# Fitting a Helical Minibinder to an Acinetobacter DUF1311 Protein

The starting design was a 94-residue minibinder that lay against a helical face of its target, a DUF1311 domain-containing protein from Acinetobacter.

Target sequence: MKKLMVTSSLLILGLQAAYADSKVSNQYTICMNKAGNTATMVQCLSNETARQDARLNKAYNGLISKQSKTRKQELQTAQRLWIKYRDANCKFYLDPNGGTIAQVKSANCVMNETLKRANELENLASL

Starting binder sequence: NDDIEEVQTKFAGLVRQNPDKVDLSDPENYKNFLKEIVSKLPVKKVPPEDIKEVGESMFNFLDYMAEDLEDPSEEELEELADLLVEIVIEAHNQ

Folding the sequences together gives this model.
Amino acid sequence: MKKLMVTSSLLILGLQAAYADSKVSNQYTICMNKAGNTATMVQCLSNETARQDARLNKAYNGLISKQSKTRKQELQTAQRLWIKYRDANCKFYLDPNGGTIAQVKSANCVMNETLKRANELENLASL
Amino acid sequence: NDDIEEVQTKFAGLVRQNPDKVDLSDPENYKNFLKEIVSKLPVKKVPPEDIKEVGESMFNFLDYMAEDLEDPSEEELEELADLLVEIVIEAHNQ
């Protein structure tokens, strides 16, 4: 199909949509459906990362508030390590020879890792 | 609460737009940066009973986002957290 090169973006969008059924916002889905280039895709991903940061931080604060001093410190240590892991891992996706699609891949990595951590913390807070 | 989430989302966005300005190792720079950022947040939308918790949640975000302190002492973290909470309460009361 002539849209295979555009469908590289559609494949990314399709994978994101399937993965996104877990907990991305409707705003993200609408933004990506309207995105016409990699720059606007990165903006959609950045905006959703900010929303997932808010989800994550809400769960983190709820969890922290219920912990003893020692357990609070353990969670803080884990969170500091997690953010360093996320940023280093997703920076690797930013292939200097990969053009603007590498920017999309790196931004998608950050959004998905943040979403997964928010899910994990929400699950822990519900125990 | 949608108002708390709005404040947190805007805070996170402003911090990410100014990555070089977060310096937990310089208390005066930290204070000035946060006064500027907090002045741009709709903290008055947050109910008064929640504003301290909102300030604490904002610090929890900064703690893990900042890379300026290696192995921060508990006392250092408490002092920085108290400063941010004070700034948020002051902005809420204006």

Every structure and every effect on binding described here was computed, not measured.

Binder helix 3 supplied most of the contact, with Tyr64 lying among target Leu56, Tyr60, Gln79, Arg80 and Ile83. Beside it, binder Asp63 formed a salt bridge with target Arg80. From helix 1, Glu5 and Arg16 paired with target Lys58 and Asp53, respectively, while Glu74 on helix 4 reached target Lys69. Each step made substitutions in the template, meaning the best design so far.

## Helix 3 and its flanking contacts

Step 1 combined T9I/D63N, changing residues that touched target Ala50 and Arg80, respectively. With the pair introduced, predicted binding weakened greatly. The binder could not be placed reliably, and this step alone could not apportion the loss.

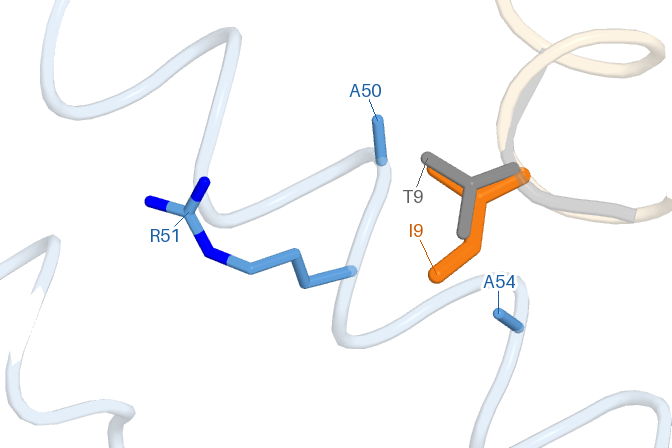
T9I, overlaid on the earlier design's pose near target Ala50, Arg51 and Ala54, with the old side chain gray, the new one orange and target residues blue. Dashes in these pictures mark polar contacts in a single prediction; the text counts only contacts that most of the models share.

Step 2, Y64S, replaced the ring lying between target Tyr60 and Ile83. Relative to the template, the modelled interaction was far weaker. No dependable binding arrangement emerged, probably because serine was too small to span the surface that tyrosine had covered.

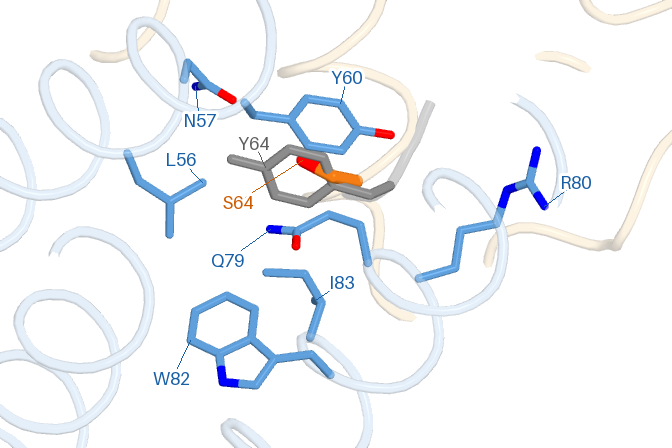
Y64S among target residues including Leu56, Tyr60 and Ile83.

Step 3, Y64V/E74Q, changed the same tyrosine and the glutamate paired with target Lys69. The combination seemed to hurt predicted binding badly, and the binder's position became uncertain. Valine's short reach was a plausible cause, although the lost charge could have contributed.

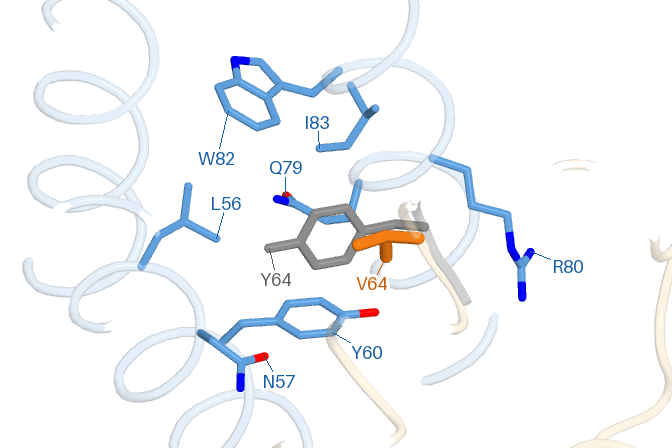
Y64V near target Tyr60, Gln79 and Ile83.

Step 4 made D63N alone, at the salt bridge to target Arg80. Upon substitution, the complex was predicted to form far less readily, with no well-defined geometry. Asparagine has aspartate's size without its charge, suggesting that this template depended on the ion pair.

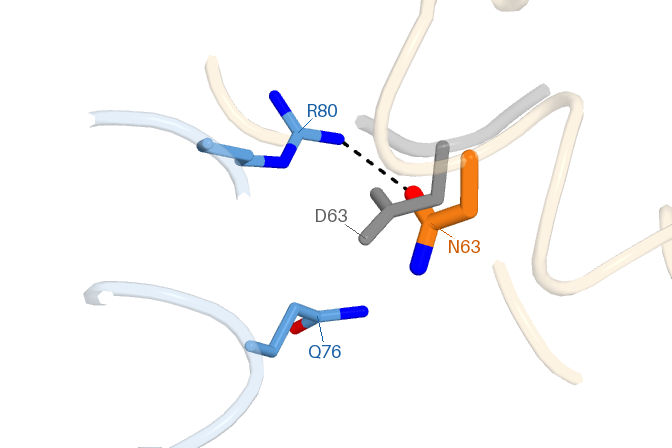
D63N beside target Gln76 and Arg80.

Step 5, N1E/Y64S, altered the central tyrosine and a terminal residue that had no lasting target contact. When both were introduced, computed binding fell steeply. As with Y64S alone, no reliable complex emerged, so the missing ring was probably explanation enough.

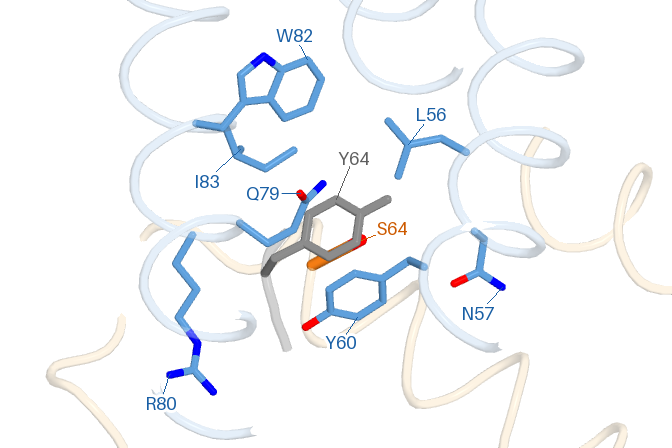
Y64S facing target Leu56, Tyr60, Arg80 and Ile83.

## The edges on helices 1 and 4

Step 6 isolated T9I, where threonine had rested against target Ala50. The predicted interaction was weaker than the template's. Isoleucine is larger and lacks the hydroxyl, either of which might have mattered, but the binder's placement was too uncertain to tell.

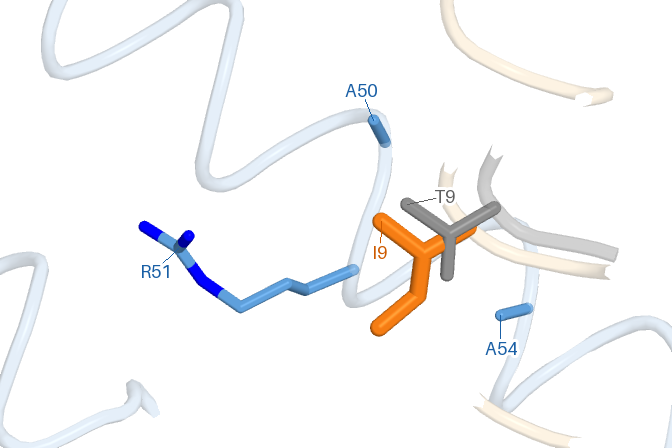
T9I beside target Ala50, Arg51 and Ala54.

Step 7, E5R, replaced the partner of target Lys58. It appeared to hurt modelled binding. The new arginine sat near that lysine, so an attraction had probably become a repulsion between positive charges.

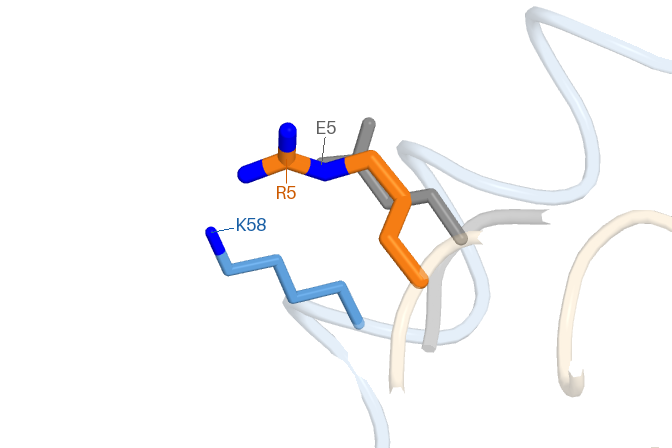
E5R opposite target Lys58.

Step 8, E74D, shortened the side chain that lay against target Lys69 and paired with its charge. The complex was expected to form about as readily as before. Asp74 lost those contacts and only grazed target Gln73, suggesting that this salt bridge had contributed little.

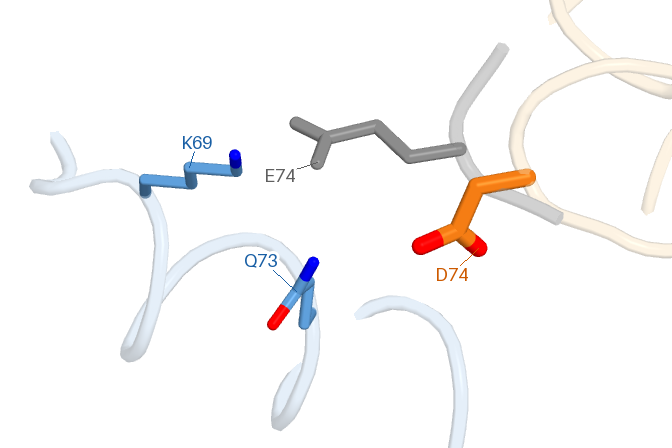
E74D with target Lys69 and Gln73.

## Along helix 3 and into the loop

Step 9, E56F/Y64I, changed a glutamate with no persistent target contact and the tyrosine beside target Tyr60. With these substitutions, predicted binding dropped sharply, and no trustworthy arrangement was found. Phe56 was not tested separately, but the result fitted the idea that position 64 needed a broad ring and that hydrophobicity alone was insufficient.

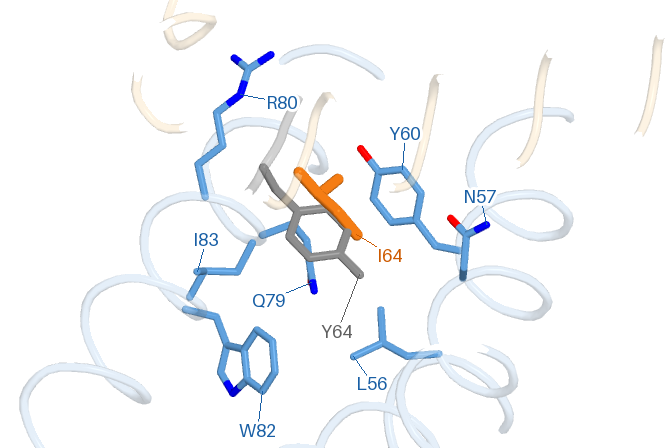
Y64I near target Leu56, Tyr60 and Ile83.

Step 10, S57K, replaced a serine linked to target Asn57 through a backbone hydrogen bond. The computed interaction was neither clearly stronger nor weaker. Lys57 leaned on target Asn61, and binder Glu5 gained packing against target Lys58, perhaps offsetting the lost bond. The starting design remained the template.

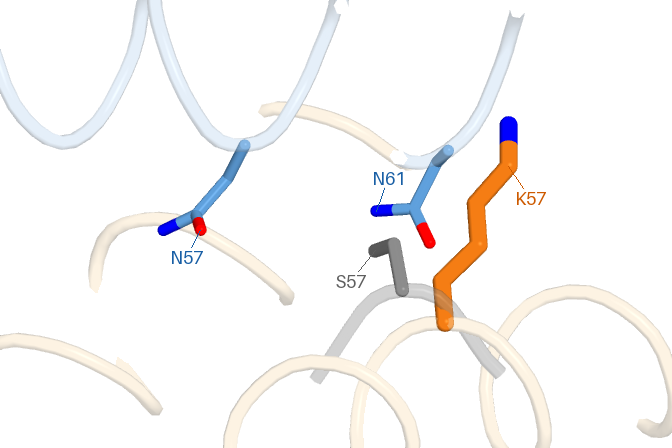
S57K beside target Asn57 and Asn61.

Step 11, D63N/P72F, changed the aspartate paired with target Arg80 and a loop proline that brushed the same arginine. Together they seemed to help predicted binding, and both entered the template.

Asn63 hydrogen-bonded to target Arg80, partly through the backbone, while Phe72 made no sustained target contact. Binder Glu70 settled against that arginine as Tyr64 left it, and binder Ser57 and Tyr64 gained contacts with target Asn57. Binder Glu67 also no longer lay near the like-charged target Asp87. Since D63N alone had fared so poorly, replacing the proline may have let the loop rearrange to suit asparagine. P72F was never tried alone, so whether Asn63 added anything remained unknown.

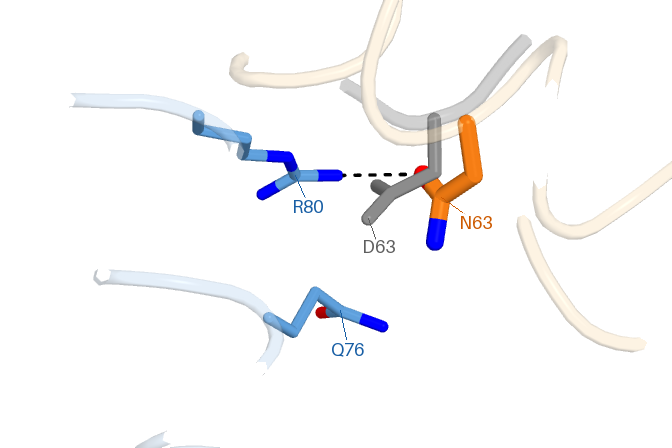
D63N with target Gln76 and Arg80.

## Helix 1 and the supporting scaffold

Step 12, K10I/A81K, changed positions on helices 1 and 4, neither in regular contact with the target. The complex was predicted to form more readily, and both substitutions were carried forward. The new residues also stayed off the interface, so contacts did not explain the gain, and neither could be credited individually.

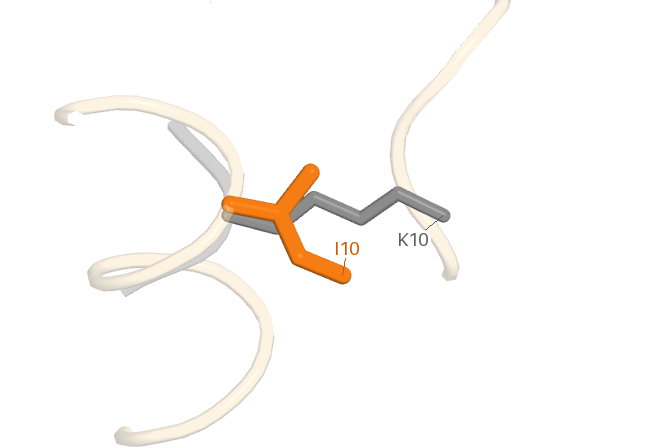
K10I, with no target residue close enough to show.

Step 13 returned to T9I, with the threonine now touching target Ala50 and Arg51. Once isoleucine was introduced, modelled binding weakened. It kept the same neighbors, leaving the cause unclear, but losses on two templates suggested a preference for the smaller, polar side chain.

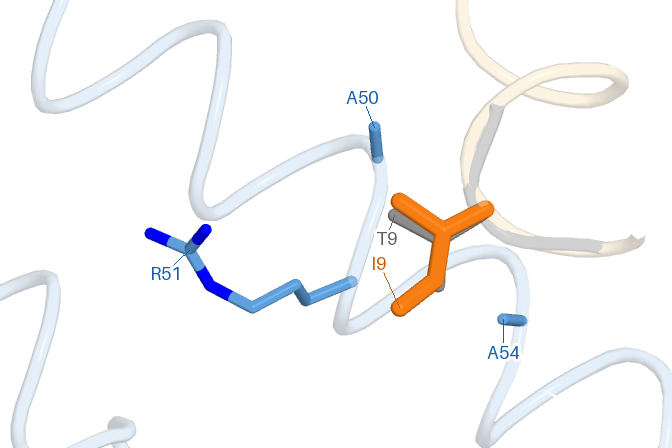
T9I near target Ala50, Arg51 and Ala54.

Step 14, D20G, removed a helix 1 side chain that had no consistent target partner. The predicted interaction was about as strong as before, and the template was kept. Glycine found no partner either, as would be expected of a position contributing little.

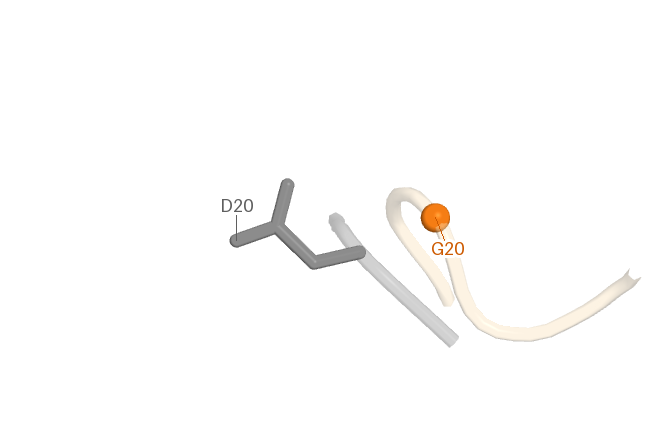
D20G, with no target residue within drawing range.

## Helices 3 and 1, on and off the contact surface

Step 15, N63L/M65V, replaced the asparagine bonded to target Arg80 and the methionine resting on target Ile83. The pair appeared very damaging to computed binding, and the binder had no assured position. Leucine's side chain cannot hydrogen-bond, while valine is shorter than methionine and less suited to helices, so either could have been responsible.

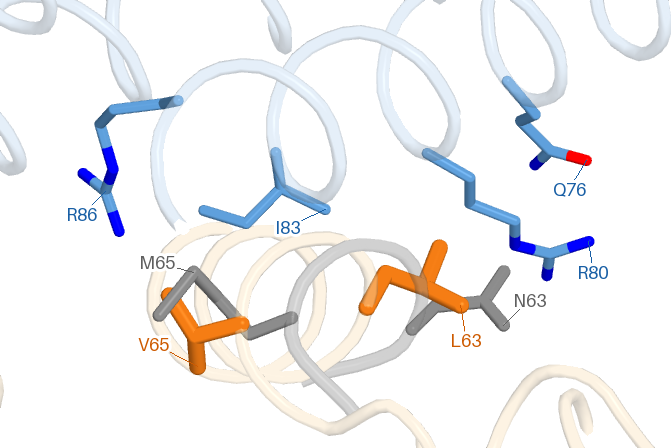
N63L/M65V near target Gln76, Arg80, Ile83 and Arg86.

Step 16, P19L, replaced a helix 1 proline without a stable target contact. Upon substitution, the complex was expected to form more readily, and this variant became the template. Leu19 did not engage the target, and binder Ala12 lost its packing against target Asp53, so the contacts offered no explanation. Leucine may have suited the local helix better than proline.

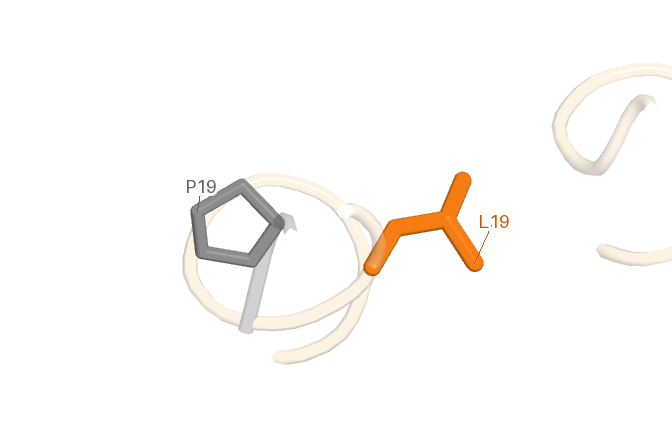
P19L, with no target residue near enough to include.

Step 17, N63Y, again changed the hydrogen-bonding partner of target Arg80. Relative to the template, the predicted interaction was far weaker. Tyr63 lay against target Gln76 and Arg80 without those bonds. Binder Asn60 and Tyr64 gained packing against target Asn61 and Leu56, respectively, but Tyr64 lost its hydrogen bond and packing with target Asn57. The added bulk probably could not compensate for the missing polar interactions.

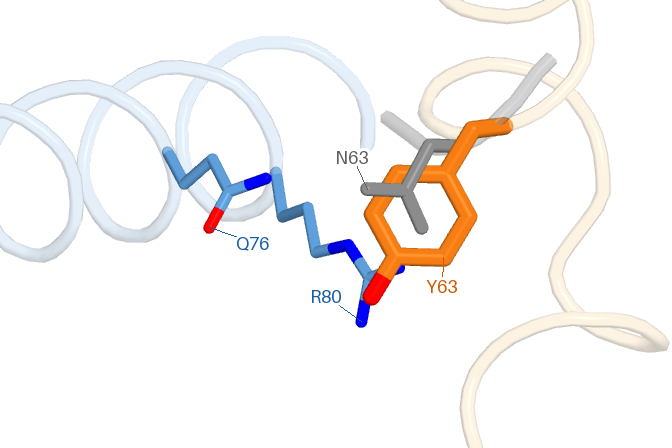
N63Y beside target Gln76 and Arg80.

## The interface as a whole

The best design came from step 16 and carried K10I/P19L/D63N/P72F/A81K. It was predicted to bind far better than the starting design, and its interface was modelled with confidence.

Final binder sequence: NDDIEEVQTIFAGLVRQNLDKVDLSDPENYKNFLKEIVSKLPVKKVPPEDIKEVGESMFNFLNYMAEDLEDFSEEELEELKDLLVEIVIEAHNQ

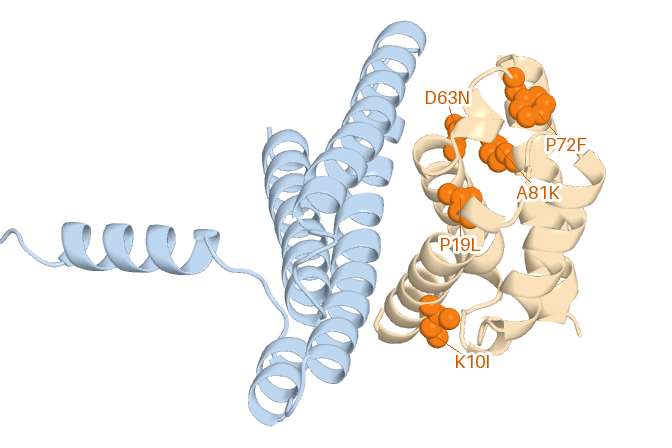
The final complex, with the target pale blue, the binder pale orange and side chains that differ from the start as orange spheres.

The predictions favored an interface centered on binder Tyr64, whose ring packed among target Asn57, Tyr60, Gln79 and Ile83. They also favored a compact polar partner for target Arg80 at binder position 63: aspartate with the original loop, or asparagine when accompanied by Phe72. On helix 1, they preferred threonine at position 9 and glutamate over arginine at position 5.

Around these, binder Arg16 paired with target Asp53, binder Ser57 and Asn60 hydrogen-bonded to target Asn61, and binder Glu70 paired with target Lys84. Binder Phe61 and Met65 added packing. Of this group, only Ser57 was varied alone, and it tolerated lysine. Away from the interface, the predictions favored Leu19 and the Ile10/Lys81 pair.

The changes to avoid, according to the predictions, were small or branched replacements for binder Tyr64, bulky residues at position 63, neutralizing Asp63 on its own, isoleucine at position 9, and a positive charge facing target Lys58.